Refining a nanobody against a malectin-like domain-containing protein

The target is a malectin-like domain-containing protein from Pooideae, possibly a single domain of it.

Target sequence: MRNQCASRTMAPRWWLLILCLAGNELHGRAQLDSRGFINIDCGLQGEESYVNDETKLVYVSDAGFTNSGTPYNISAENYRPWRSRNVRSLRSFPDGVRNCYTLGSLVSGLKYLFRATFLYGNYDGLNKRPATFDLYIGVNFWMVVNMSWWGLDQDNTATVEAIIVVPRDLVQVCLVNTGGGTPFISGLELRPLKMSLYPQAMVP

Starting nanobody, numbered sequentially along the chain: EVQLVESGGGLVQAGESLRLSCAASGSIAGFLLLGWYRQPPGKQREGVAAINIVGSINYAESVKGRFAISKANAKNTVYLQMNSLRPEDTAVYYCKVVLSMGLYWGQGTQVTVSS

Here is the predicted structure of the unmutated complex.
Amino acid sequence: MRNQCASRTMAPRWWLLILCLAGNELHGRAQLDSRGFINIDCGLQGEESYVNDETKLVYVSDAGFTNSGTPYNISAENYRPWRSRNVRSLRSFPDGVRNCYTLGSLVSGLKYLFRATFLYGNYDGLNKRPATFDLYIGVNFWMVVNMSWWGLDQDNTATVEAIIVVPRDLVQVCLVNTGGGTPFISGLELRPLKMSLYPQAMVP
Amino acid sequence: EVQLVESGGGLVQAGESLRLSCAASGSIAGFLLLGWYRQPPGKQREGVAAINIVGSINYAESVKGRFAISKANAKNTVYLQMNSLRPEDTAVYYCKVVLSMGLYWGQGTQVTVSS
């Protein structure tokens, strides 16, 4: 049984927010569920996997997800202690036109959030040369990565997302060199958007 | 929480074989990484063999051609077949299972190879 927000205001304010969301509290803290997440630290060297101490999310190296490209760390001068560990390394694809990550063990027909993360961090020592390249999910164009437009040449991190229904248990995420510079990627994450296993209605 | 229990360790002579098993208390079908690691006496833990989510297998150079990692999803078990054992393979062997929900290690099983 869900509660409706009362018109009477109770102090403190946080109490009212809890009552308005009582249906969401029936499962305690179970709303955060990372089952089926795939978090790839692109270009990670020296380790195969780790747990992020703050988020408790599991990250794995990109070994075996792609067979091309070269791992790098961002330069020491661009290191920032407040940045997430998973953007400290990257994979650069100086060769080939199309370079792909292959992601398996997906649930066919399920919606997934795809997230790609970019931090240039002067990894190549080329003083922030412009780079422009394309991203694809399978055969579908995702977007253009434009280093100057996204501020990557100004030591910024960029994150881009898409939600798609995967038609198979496998998908590729590809970087396509369009002649505008060397493609690279720092992180790639997939998260299933789970549907309720029970057909009961939840009333907000 | 997944519990991992290794078995199959023991004392053997050089040239012999052992098969290690790692039984998981929950499903390993959704694994991101399955692996075997070892800690030789007085040394840090090191990787031995691993299977990633796409089924790609990697071995430490010192064990290539002698060791084989495998799994049986129906039994939630990871195996390490160790052939042509050498005294330098003496170590505590650990199973590792990486799931989206966490990293899990077994307690370890001792393998001792006498010359």

All structures and binding effects described here come from computation, and none is a laboratory measurement.

Step 1. Is the binder replacement L32V bad news for predicted binding?

Result: Yes, predicted binding suffers badly. L32, in the CDR1 loop, rests against target V60, and with valine there the nanobody can no longer be placed reliably. Valine is shorter and branches closer to the backbone, so leucine's reach may matter. The starting design remains the running best.

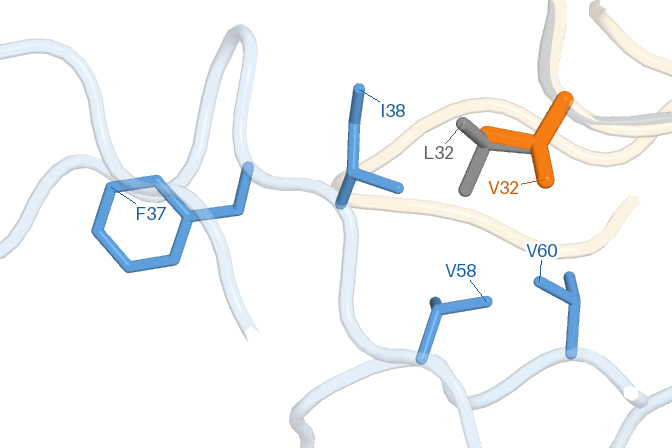
L32V overlaid on the earlier pose, with the old side chain gray, the new one orange, and target F37, I38, V58 and V60 blue. Each close-up shows one of several predicted models, with close polar atoms joined by dashes; a bond that most other predictions lack is treated as absent in the text.

Step 2. Is the binder improved by L33Q, V54S, S56N and S100W together?

Result: It appears not; predicted binding is far worse, and no dependable pose emerges. In the running best, L33 in CDR1 touches target E48, while in CDR2, V54 grazes the surface and S56 meets target G64. S100 in CDR3 hydrogen bonds with target S34 and G36. Tryptophan may be too bulky for that loop, but any of the four replacements could be responsible. All are dropped.

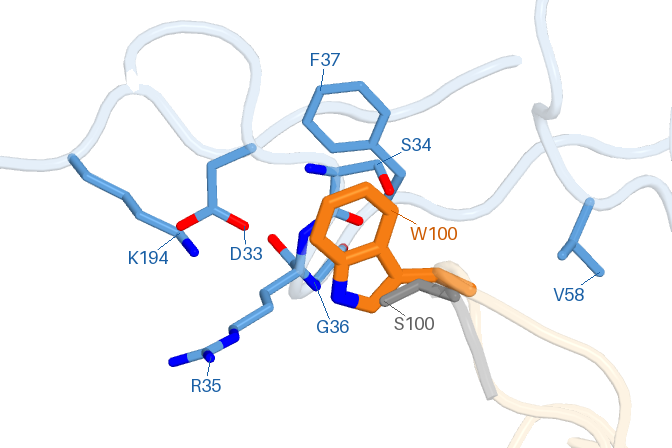
S100W overlaid on the earlier pose, near target S34, R35, G36 and F37.

Step 3. Would swapping the running best for the I53V and G102P variant improve the design?

Result: No, a large predicted setback, with the binding position left uncertain. I53 in CDR2 nestles against target I38, F65 and S105, and G102 in CDR3 just brushes target V58. Valine may underfill the hydrophobic patch, or proline may restrict a loop that needs glycine's freedom. Neither is kept.

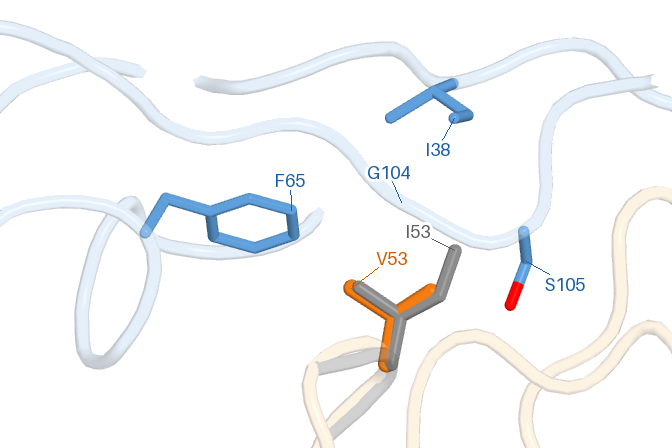
I53V overlaid on the earlier pose, beside target I38, F65, G104 and S105.

Step 4. How does M101S rate: does it help, hurt or make no difference?

Result: It helps predicted binding. M101 in CDR3 lies against target R35, whereas the small, polar serine only skims target V58. Binder L32 gains contact with target I38, while binder S100 loses its contact with target R35 and its hydrogen bond to target G36. Removing bulk may let the nanobody settle differently, though the contacts do not clearly explain the gain. This variant becomes the running best.

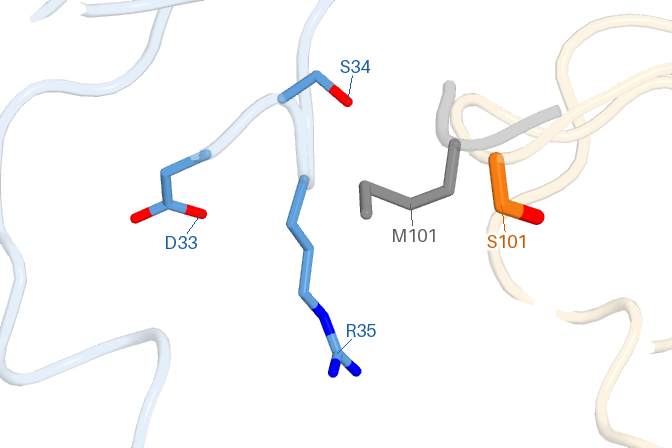
M101S beside target D33, S34 and R35.

Step 5. Is the variant with G30F and L99I a weaker or stronger partner for the target?

Result: Weaker, by prediction. G30 in CDR1 has no lasting contact, and phenylalanine there reaches target G36 and V107. Position 99 in CDR3 hardly meets target V58 with either side chain. Elsewhere, binder S100 gains contacts and V98 shifts from target S49 to V58, but binder L103 leaves target S49 and Y50. The losses may outweigh the gains, and the pair is dropped.

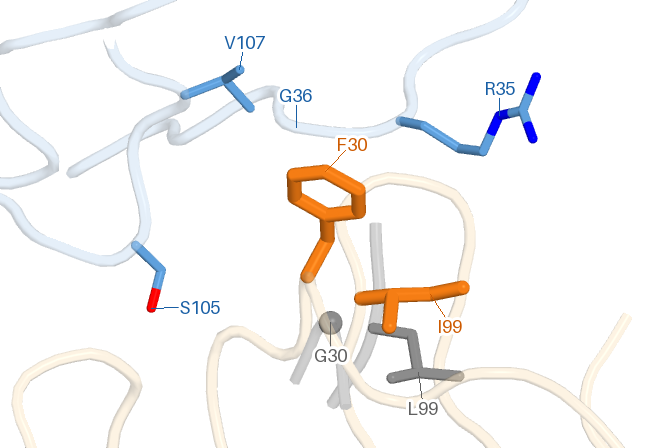
G30F and L99I with target R35, G36, S105 and V107.

Step 6. Does N58L spell trouble for binding?

Result: No, predicted binding is about the same. Binder N58 in CDR2 makes no consistent contact. Leucine reaches target A63, and binder S56 gains a hydrogen bond to the backbone of target G64, but these additions bring no clear benefit. The running best stays as it is.

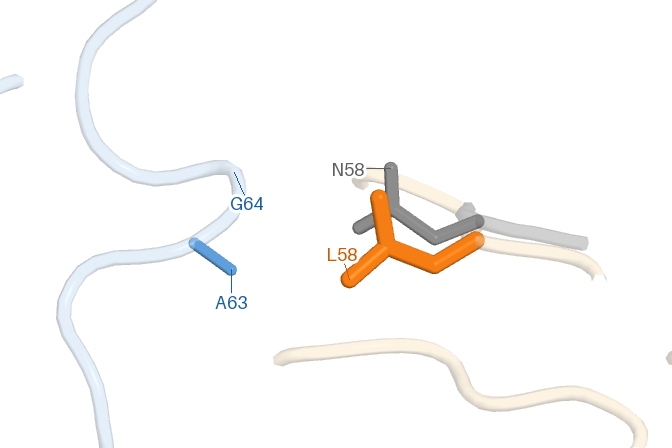
N58L beside target A63 and G64.

Step 7. Do L33F and G102R make this a better binder?

Result: It appears not; predicted binding falls sharply and the pose becomes unreliable. In the running best, L33 and G102 only graze target E48 and V58, respectively. Both replacements add bulk, and arginine adds charge, so one or both sites may be less accommodating than their light contacts suggest. Both are discarded.

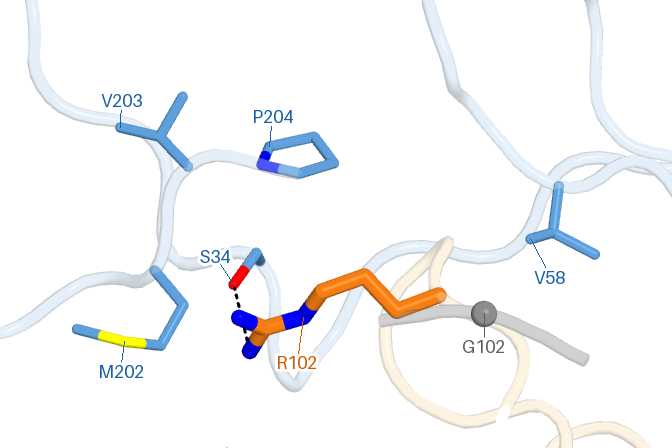
G102R with target S34, V58, M202, V203 and P204.

Step 8. Would trading the running best for a variant with I53V, V54F, L99M and L103V be an improvement?

Result: No, a major predicted setback, with no trustworthy placement. Before the change, binder I53 and V54 share the hydrophobic patch around target F65, binder L103 lies along target S49, Y50 and V51, and binder L99 is scarcely involved. Every replacement is still hydrophobic, which suggests that shape matters too, although no single culprit can be named. None carries forward.

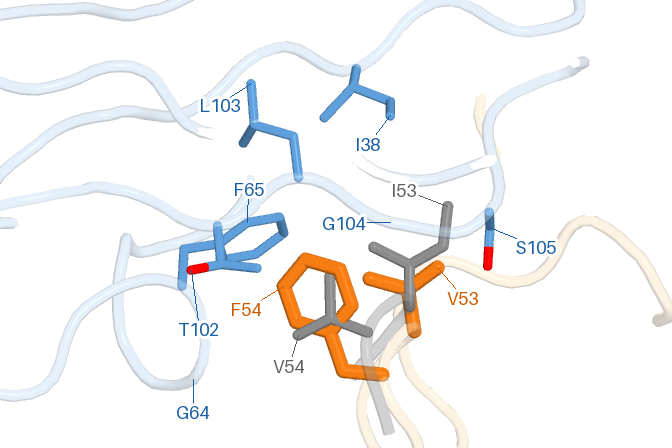
V54F and I53V with target I38, F65, L103 and S105.

Step 9. Do V54W and L103H make the nanobody a weaker or stronger partner?

Result: Much weaker, the prediction says, and the pose is uncertain. Binder V54 fits against target F65 and L103, where tryptophan may be too large, as phenylalanine may be in step 8. Histidine also puts a polar ring where the binder's own L103 meets target Y50 and V51. Either could do harm, and both are dropped.

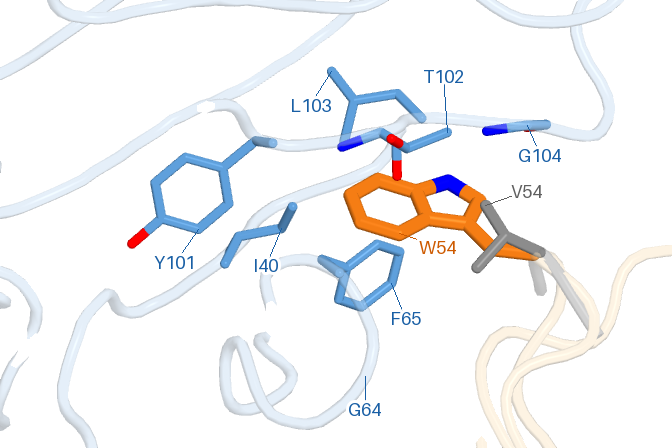
V54W overlaid on the earlier pose, near target G64, F65, T102 and L103.

Step 10. Is the combination of N52S, S56N, V98A and S101E bad news?

Result: Yes, predicted binding suffers. In CDR2, N52 hydrogen bonds to the backbone of target A63 and G64 and touches target F65, while the new S52 and N56 both bond to target G64 alone. In CDR3, alanine loosens the contact between V98 and target S49, and E101 hardly engages. Binder S100 gains a backbone hydrogen bond with target V58, but I53 loses its bond to target S105 and V54 slips off target F65. A poorer fit around F65 is one possible cause. The running best is unchanged.

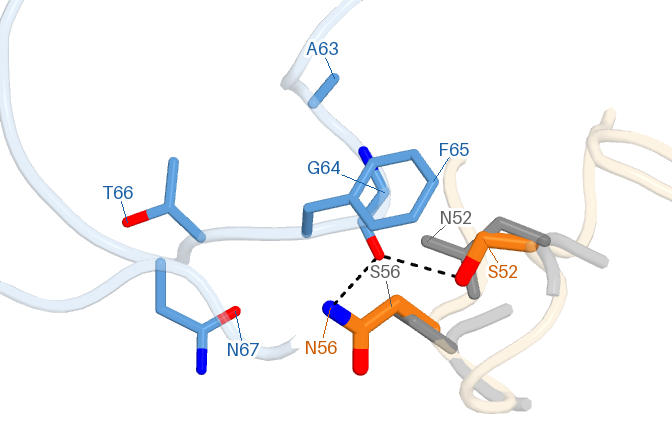
S56N and N52S beside the target loop from A63 to N67.

Step 11. Taken together, are G30F, I53M and N58L helpful, harmful or neutral?

Result: Helpful, in the prediction. F30 reaches target S105, where glycine offers nothing. M53 keeps isoleucine's contacts with target I38, F65 and S105 and extends to target L103 and G104, though the backbone hydrogen bond to S105 goes. Flexible methionine may follow this surface more closely. Binder L58 only brushes target A63 and is neutral alone in step 6, but the contributions cannot be separated further. All three enter the running best.

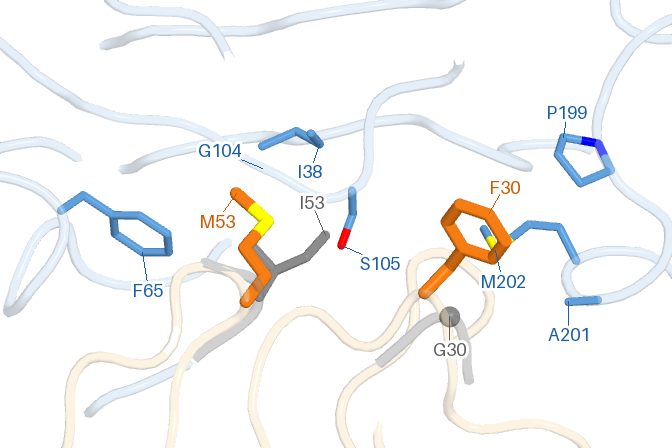
I53M and G30F with target I38, F65, G104 and S105.

Step 12. Is the binder improved by F30G, N52S, M53I and S56R?

Result: It appears not; predicted binding worsens. Returning to glycine removes the contact between F30 and target S105, and isoleucine at 53 holds only target F65 and G104. S52 keeps the hydrogen bond to target G64 but leaves target F65, while R56 simply rests on G64 as serine does. Binder L32 regains target I38, yet the smaller footprint at 30 and 53 may count for more. The set is dropped.

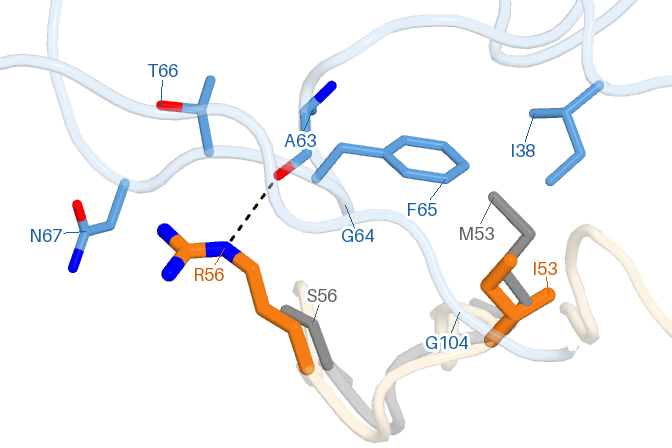
M53I and S56R with target I38, G64, F65 and G104.

Step 13. Would swapping the running best for the I57A and V98A variant move the design forward?

Result: Yes, a predicted improvement. Position 57 in CDR2 has no stable contact before or after, and A98 exchanges valine's contact with target S49 for glancing ones with target S49, V58 and V60. Farther away, binder F30 gains target G36 and M195 and L32 gains target I38, while binder M53, S100 and L103 lose contacts. The smaller side chains may allow a useful shift, but the local contacts do not explain it. Both replacements are kept.

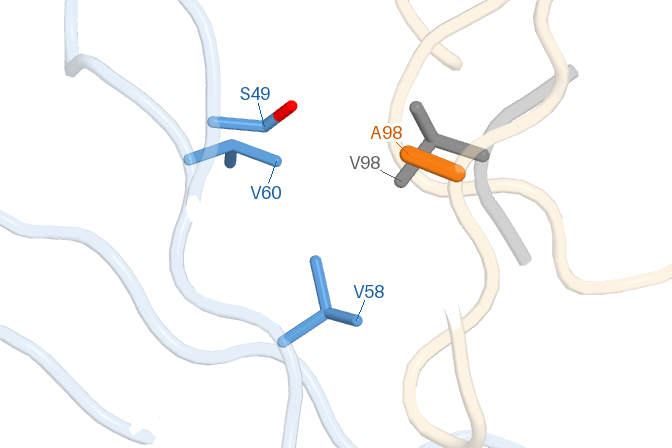
V98A beside target S49, V58 and V60.

Step 14. Is the F30Y, L99M and S100L variant a weaker or stronger partner?

Result: Far weaker, as computed, with no convincing pose. In the running best, F30 lies among target R35, G36, V107, M195 and V203, and L99 just skims target V58. S100 touches target F37, hydrogen bonds to target N39 and pairs its backbone with that of target V58. Leucine lacks serine's hydroxyl, while tyrosine adds one to a partly hydrophobic site, and either change could be costly. None of the three is kept.

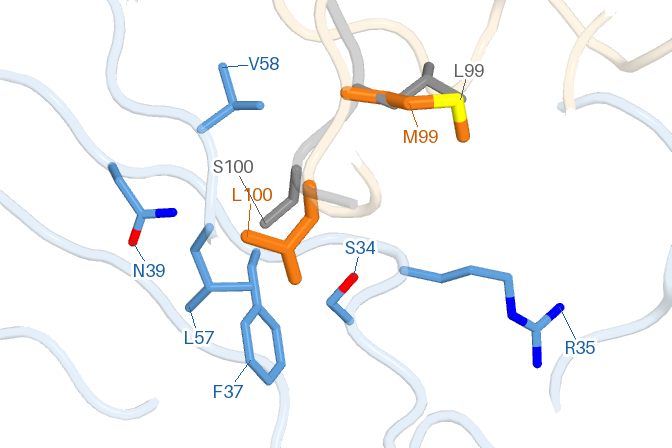
S100L and L99M overlaid on the earlier pose, near target R35, F37, N39 and V58.

Step 15. Are F31A, N52S, S56K and L99I bad news for binding?

Result: No, good news: predicted binding rises. Binder S56 reaches only target G64, whereas lysine lies across G64 and hydrogen bonds to target N67 and the backbone of target A63 and T66. A long chain tipped with an amine plausibly suits this loop's oxygen atoms. S52 preserves contact with target G64 and F65, I99 now leans on target R35, and position 31 in CDR1 has no steady contact either way. Lysine is a tempting explanation, but it is never tested alone. All four join the running best.

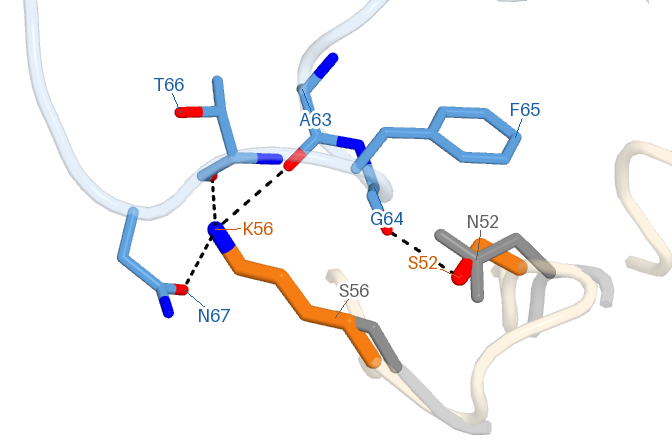
S56K and N52S beside target A63, G64, F65, T66 and N67.

Step 16. Does S100Y help, hurt or leave things level?

Result: It hurts predicted binding. Tyrosine keeps the backbone pairing with target V58 and lies against target S34 and R35. However, it gives up serine's hydrogen bonds to target S34 and N39 and its contact with target F37, and binder I99 and S101 both lose target R35. This single replacement suggests that the site suits a small, polar side chain, in line with the tryptophan and leucine variants. Serine stays.

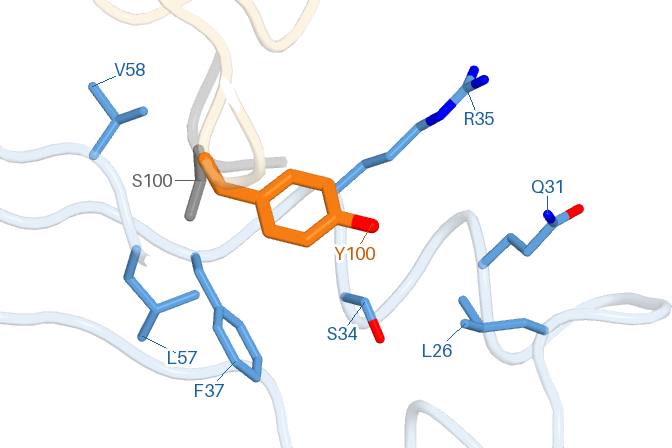
S100Y with target S34, R35, F37 and V58.

The overall best is the design from step 15, which is predicted to bind far better than the start and has a confidently modelled interface. It carries G30F, F31A, N52S, I53M, S56K, I57A, N58L, V98A, L99I and M101S.

Final sequence: EVQLVESGGGLVQAGESLRLSCAASGSIAFALLLGWYRQPPGKQREGVAAISMVGKALYAESVKGRFAISKANAKNTVYLQMNSLRPEDTAVYYCKVAISSGLYWGQGTQVTVSS

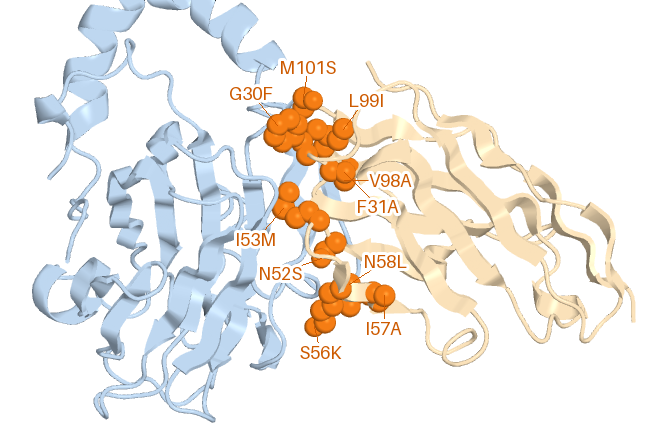
The final complex, with the target pale blue, the binder pale orange and the side chains that differ from the start as orange spheres.

Against this target, the predictions favor well-fitted hydrophobic side chains across CDR1 and CDR2. Binder L32 covers target I38 and V60, M53 covers target I38 and F65, and the compact V54 meets target T102 and L103. Binder F30 adds contact with target R35 and G36, though it appears in both an improved and a worsened combination. From CDR3, binder L103 covers target V51 and V58.

Around these, the predictions favor hydrogen bonds: a small serine at binder position 100 for target S34 and N39, and S52 together with a long lysine at 56 for the target loop from A63 to N67. Binder Y37 and K96 bond to target E48 and S49, respectively, but are never varied. Serine is also preferred to methionine at binder position 101.

The clearest things to avoid in the binder are shortening L32 to valine and placing a bulky residue at 100. Valine at 53, aromatic rings at 54, and replacements of L33, G102 or L103 also appear only in designs predicted to be far worse, though always alongside other changes, so those warnings are less certain.